# Mutating a minibinder against a secreted Streptomyces peptidase inhibitor

The target is a secreted peptidase inhibitor from Streptomyces.

Target sequence: MMWKRIFATSAATLTLLGGSMLATAAPAQADGTCPSNALCIWDSTSFGGLRILTRSTNTCFNMGKFDFGYIRSYDNNLSVNGYVHNYAGSGVWYQARTLPAGGFSSDIGVPGLGGLAEDWVCMGSADLSDFVY

Starting binder: MLISKERLERLIKLLRENASKAEKMEVILEKKKVDGKDYYEVTIEIRNIDGSPEFEVSIYVEV

Predicted complex (target, then binder):
Amino acid sequence: MMWKRIFATSAATLTLLGGSMLATAAPAQADGTCPSNALCIWDSTSFGGLRILTRSTNTCFNMGKFDFGYIRSYDNNLSVNGYVHNYAGSGVWYQARTLPAGGFSSDIGVPGLGGLAEDWVCMGSADLSDFVY
Amino acid sequence: MLISKERLERLIKLLRENASKAEKMEVILEKKKVDGKDYYEVTIEIRNIDGSPEFEVSIYVEV
Repeated sequence: MMWKRIFATSAATLTLLGGSMLATAAPAQADGTCPSNALCIWDSTSFGGLRILTRSTNTCFNMGKFDFGYIRSYDNNLSVNGYVHNYAGSGVWYQARTLPAGGFSSDIGVPGLGGLAEDWVCMGSADLSDFVY
Repeated sequence: MLISKERLERLIKLLRENASKAEKMEVILEKKKVDGKDYYEVTIEIRNIDGSPEFEVSIYVEV
């Protein structure tokens, strides 16, 4: 794959005060770049689409807070596991899958892992009950 | 990946509505040229109140 990222010199920090962005097709890039000591999840196969990156080893995050649907690919460069918790209704979650430390997958399968706004990902020894109760 | 304007707006709204007053959210735009086409790489950096980074969300938007 010969896609190269060519960086223009224009960079801007936009304070979140009401900007709108037009979103259209992005080219295929060498997605799958996850920094050392980070967990990355993507909502498309082959490490593409919307990426969530965290370097935290002992917290949880809610997938709906990021408008994140299904995990379709991941790369876990943390020293700890990630754990996907699916909502089963009535205030009950179950642990659906582990994203092992050092593990990766370019295609978790269809429909993907997670998929509900009430789903969570926890890293390391973080206990989901501290976040949802 | 393709990300619509509507999805980007929804993502920003969700992050703003769900952020506590202890969190800071910063949106960083970097214009990039890839294979002769112009894009913005939009990075939403979410920080704890002490300024340490917690999460980073990245998406591409065509100019």

All structures and binding effects here come from computation rather than measurement.

## Candidate 1

R7->V + L14->H is disfavored by the calculation. In the starting binder's helix, R7 forms salt bridges with target D43 and D67, hydrogen-bonds to D67's backbone and rests against L50. Binder L14 also touches D67. The mutant cannot be placed reliably, possibly because valine offers neither arginine's charge nor its reach.

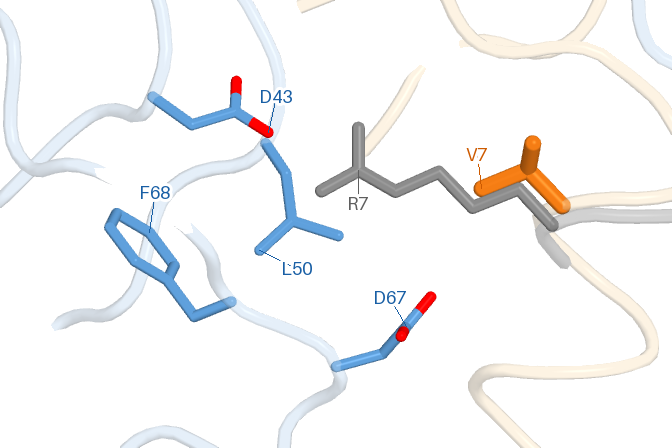
R7->V overlaid on the earlier pose near target D43, L50 and D67, with the old side chain gray, the new one orange and target residues blue. Each close-up shows one of several predicted models, with close polar atoms joined by dashes; the discussion ignores those that don't recur across predictions.

## Candidate 2

The calculation disfavors R7->H + R10->Y + V61->M. Both helix arginines pair with target D67, while binder V61, on the third strand, touches target A23. No dependable pose emerges. Removing two positive charges beside an acidic patch is a plausible cause, though V61->M may contribute.

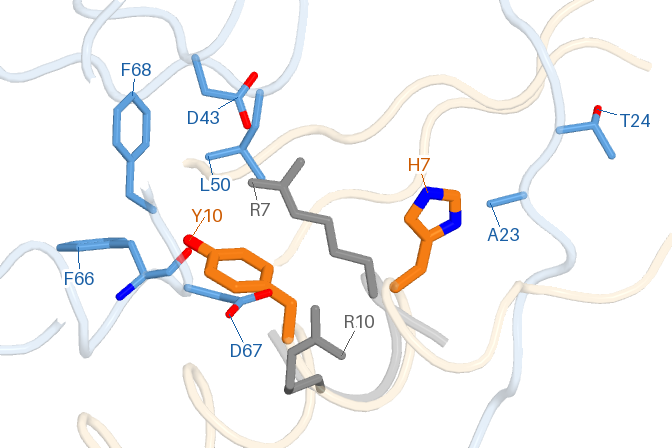
R7->H and R10->Y on the earlier pose, with target D43, L50 and D67.

## Candidate 3

I3->V + L11->T + E56->D is disfavored. Binder I3 only grazes target L50, but L11 lies against target F66, and E56 forms a salt bridge with target R51. A more polar residue at 11 and a shorter acid at 56 could each weaken a contact, although the mutant's placement is too uncertain to tell.

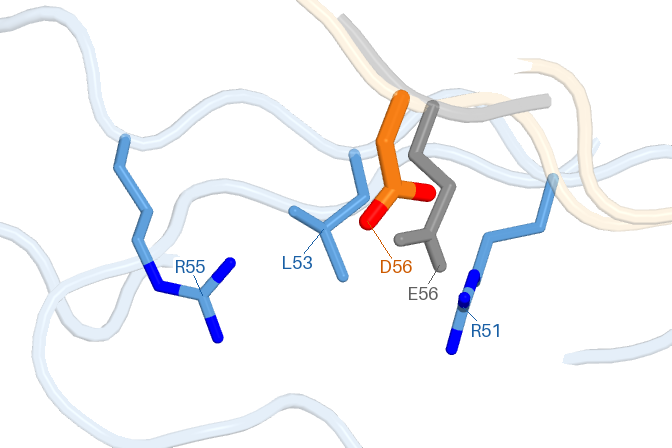
E56->D on the earlier pose, beside target R51, L53 and R55.

## Candidate 4

L29->M makes little difference to the calculation. Binder L29, on the first strand, has no consistent target contact, which may explain the tolerance. The mutant's pose is uncertain, and the starting binder remains the working design.

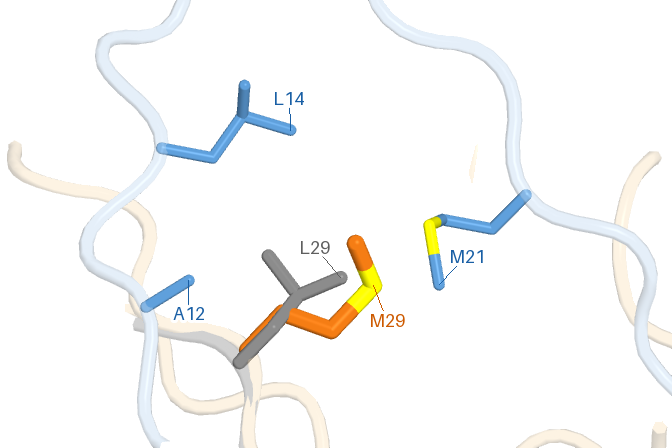
L29->M on the earlier pose, with target A12, L14 and M21.

## Candidate 5

R7->T + E9->Q + V57->F comes out disfavored. Binder E9 has no regular target partner, whereas third-strand V57 nestles against target L50 and F66. Phenylalanine might crowd that spot, but R7's charge is gone too, and the unresolved pose cannot separate these effects.

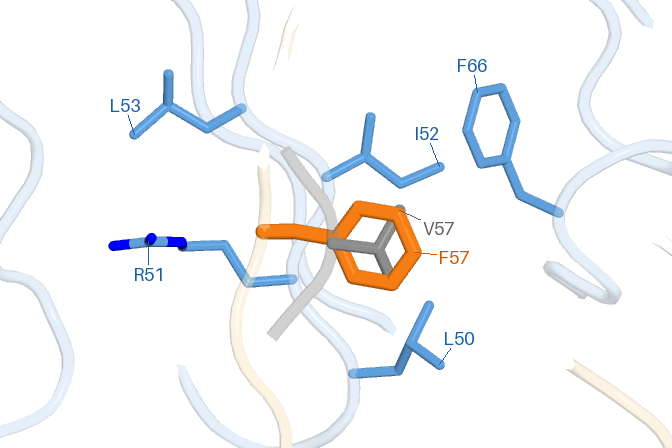
V57->F on the earlier pose, near target L50, I52 and F66.

## Candidate 6

The calculation also disfavors V57->L + V61->I, and finds no convincing pose. Both mutations slightly enlarge hydrophobic side chains on the binder's third strand. Space beside target L50 and F66 may suit valine better than larger residues, though V57 is never changed alone.

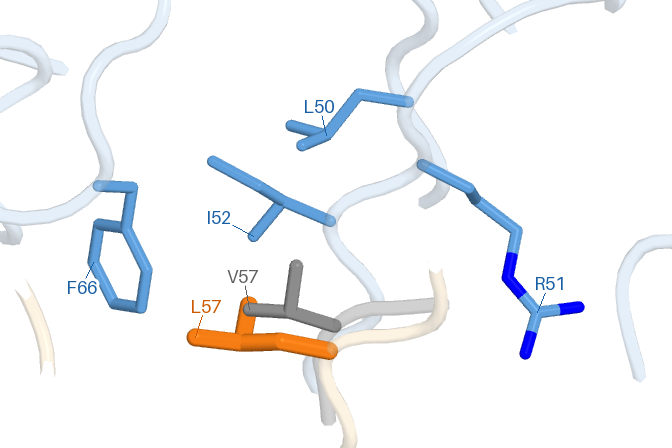
V57->L on the earlier pose, near target L50, I52 and F66.

## Candidate 7

S4->T + E56->I is disfavored by the calculation. Binder S4, in a loop, scarcely reaches target A23. E56 pairs its backbone with target L53 and its charge with R51. Isoleucine cannot supply that charge, a possible explanation, though the mutant's pose is unreliable.

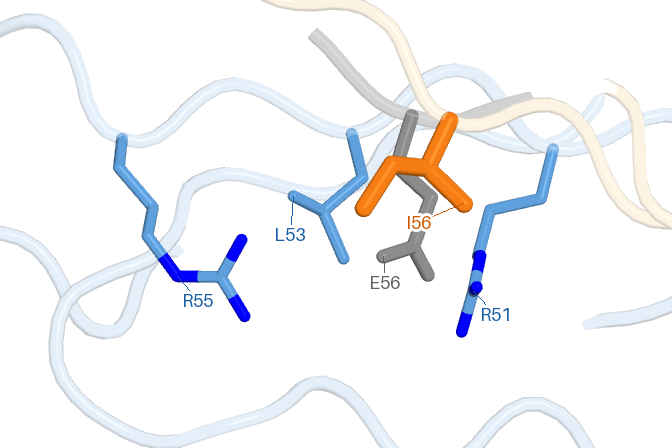
E56->I beside target R51, L53 and R55.

## Candidate 8

For L29->I + Y39->F, the calculation is essentially unchanged. Binder L29 lacks a steady contact, and second-strand Y39 leans on target A26. Phenylalanine keeps the ring, so the hydroxyl may be dispensable, but the pose is uncertain. Neither mutation is kept.

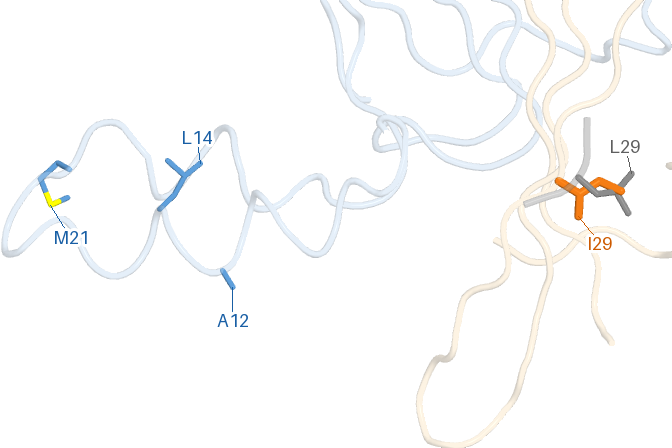
L29->I with target A12, L14 and M21.

## Candidate 9

I59->A is strongly favored by the calculation and enters the working design. This third-strand binder residue touches target L50 both before and after, while the pose shifts. A methyl group may let the strand settle more comfortably than a branched side chain does, although the contacts alone do not explain so large a gain.

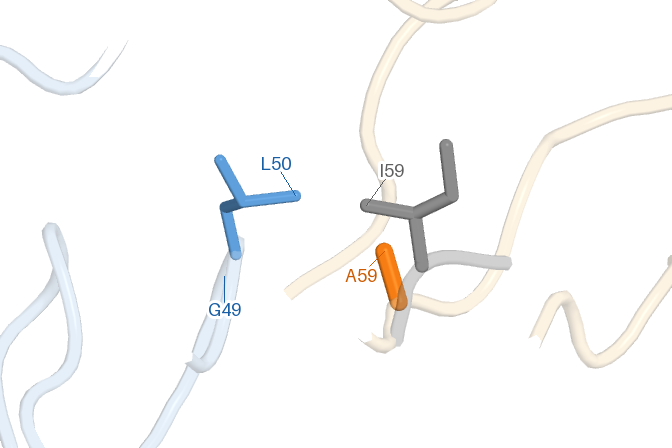
I59->A near target G49 and L50, with the old binder overlaid on the new pose.

## Candidate 10

The calculation strongly disfavors R7->K + A22->I + E56->Q, leaving no trustworthy pose. Binder A22 is a loop residue without a steady contact. Lysine retains R7's charge but lacks its broad hydrogen-bonding head for target D43 and D67, while glutamine gives up E56's salt bridge to target R51. Either loss could matter.

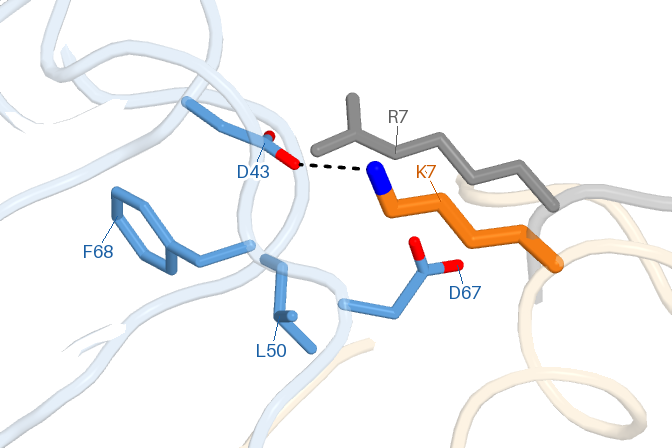
R7->K with target D43, L50, D67 and F68.

## Candidate 11

On its own, F55->W is disfavored. Both rings, on the binder's third strand, contact target T54, F61 and F66, but the pose moves. Binder L11 gains contact with target L50 and binder L14 with F66, while binder I46 loses F66. The larger ring appears to disturb a fit that suits phenylalanine.

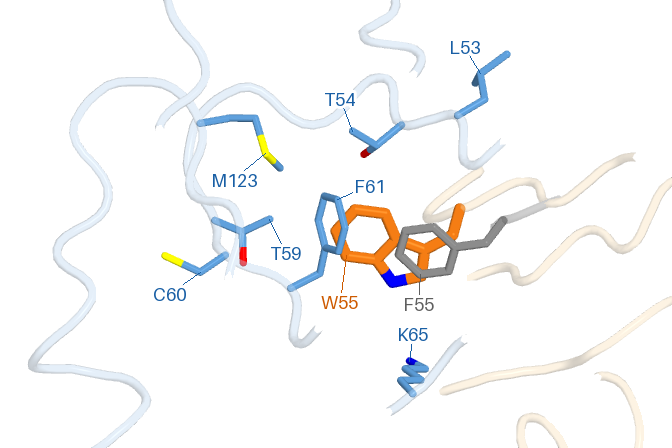
F55->W among target residues including L53, T54, F61 and K65.

## Candidate 12

R7->Q is strongly disfavored by the calculation, and the binder has no reliable placement. Glutamine can donate hydrogen bonds but cannot form salt bridges with target D43 and D67. This single mutation isolates R7's importance, and the earlier substitutions are consistent with a need for both arginine's charge and its shape.

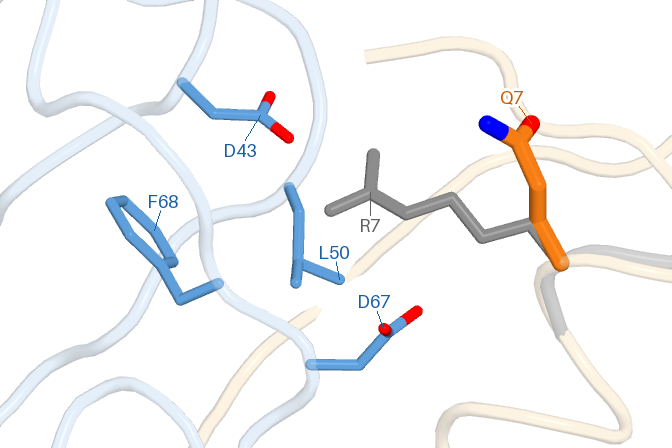
R7->Q on the earlier pose, with target D43, L50, D67 and F68.

## Candidate 13

The calculation favors S20->E + K33->T + E41->A, and all three join the working design. Binder S20, in a loop, and K33, on the first strand, have no steady target contact. Second-strand E41 merely brushes target P27. The pose shifts, but none of the replacements makes a lasting contact, so the gain is unexplained.

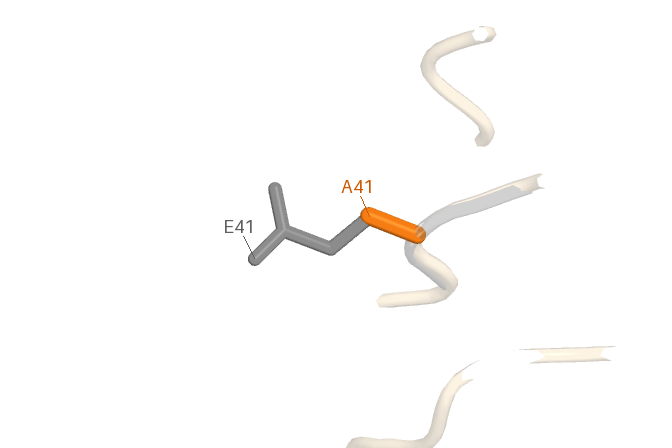
E41->A with the old binder overlaid on the new pose and no target residue close enough to draw.

## Candidate 14

Y60->K is favored and carried forward. The binder's third-strand tyrosine rests on target P27 and Q29, whereas lysine has no steady partner in the shifted pose. Those ring contacts seem expendable, but their loss does not itself explain the improvement.

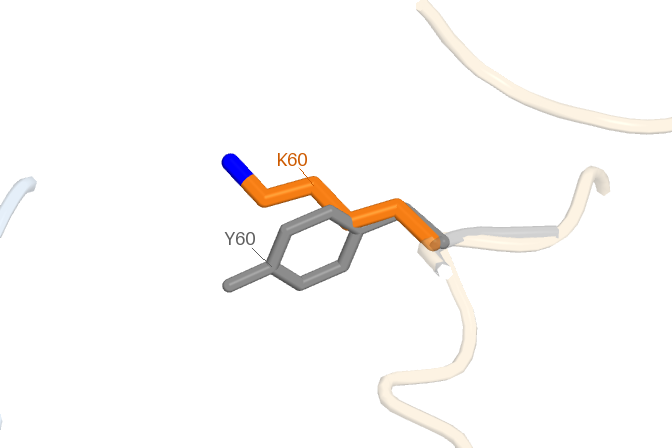
Y60->K with the old binder overlaid on the new pose and no target residue within drawing range.

## Candidate 15

L14->Y + E20->D + F55->N is heavily disfavored by the calculation. The binder adopts a different pose, in which Y14 touches target K65 as well as D67, and D20 loses E20's faint contact with K65. N55 keeps none of F55's packing against target T54, F61 and F66. Losing that ring is the likeliest cause, though it is not isolated.

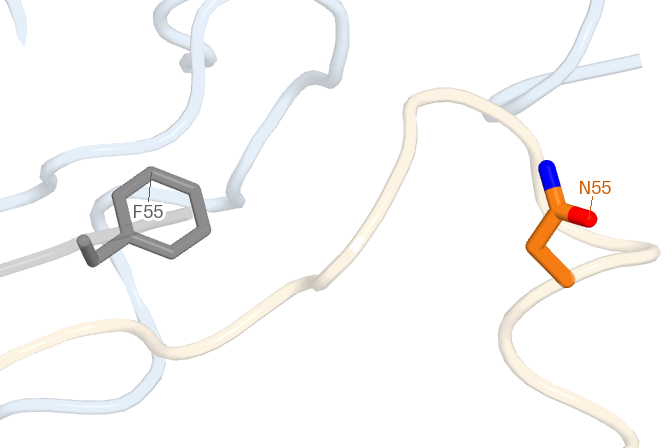
F55->N with the old binder overlaid on the new pose and no target residue near enough to show.

## Candidate 16

The calculation strongly disfavors L11->E. Leucine on the binder's helix touches target F66 and D67. Glutamate gives up F66, touches L50 and hydrogen-bonds to D67's backbone, but puts its negative charge near that aspartate.

As the pose shifts, binder N18 gains a hydrogen bond to target K65's backbone, while binder R10 and I46 lose their packing on D67 and F66, respectively. Repulsion and lost hydrophobic contact probably outweigh the new bonds.

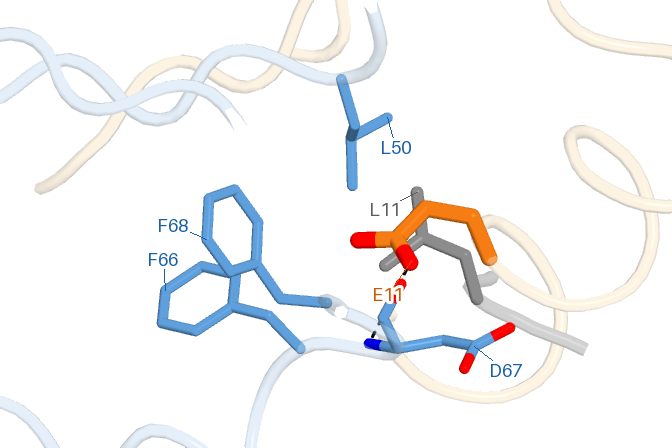
L11->E beside target L50, F66, D67 and F68.

## Candidate 17

E45->Y + E54->L is favored by the calculation, and both mutations are kept. On the binder's second strand, E45 grazes target T13, and tyrosine makes no steady contact. Third-strand L54 retains E54's backbone hydrogen bond to target T54. The pose shifts, and binder S58 gains contact with target A30. Removing two acids might help near the target's aspartates, but neither mutation can be credited alone.

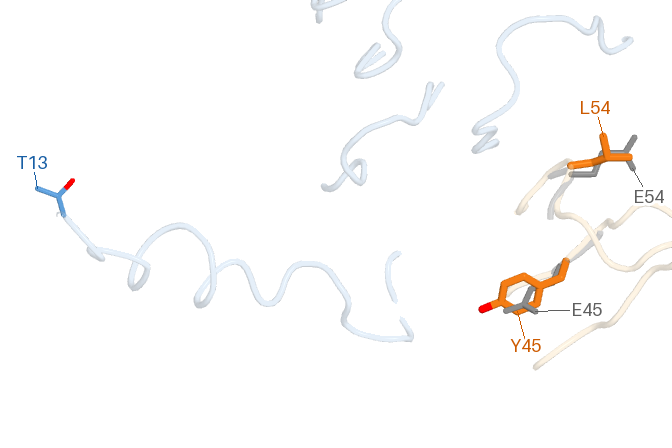
E54->L and E45->Y, with target T13.

## The final design

Candidate 17 is the best overall, strongly favored over the start and with a confidently predicted interface. It carries S20->E + K33->T + E41->A + E45->Y + E54->L + I59->A + Y60->K. In this model, binder K60 forms a salt bridge with target D31, and binder E23 forms one with target K65.

Final binder: MLISKERLERLIKLLRENAEKAEKMEVILEKKTVDGKDYYAVTIYIRNIDGSPLFEVSAKVEV

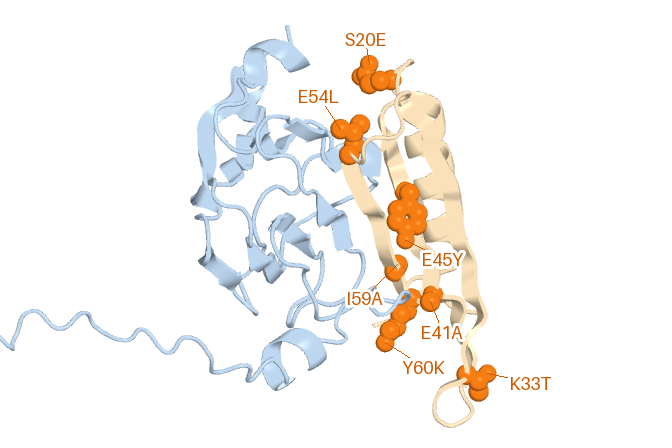
The final complex, with the target pale blue, the binder pale orange and side chains that differ from the start as orange spheres.

## What this target wants

The predictions favor a helix that presents arginine to the target's acidic loop residues, with binder R7 reaching D43 and D67, and R10 joining it at D67. Target F66 is surrounded by hydrophobic binder residues: L11, L15, I46, F55 and V57. Leucine at 11 and phenylalanine at 55 have the most direct support.

The binder's third strand pairs with the target's strand through backbone hydrogen bonds at 54, 56 and 58. Along it, the predictions favor alanine at 59 beside target L50 and lysine over tyrosine at 60. They also lean toward glutamate at 56, facing target R51, and valine at 57, though those two change only alongside other mutations.

The calculations argue against replacing binder R7, putting an acid at 11 beside target D67, swapping F55 for a bulkier or polar residue, and, more tentatively, enlarging V57.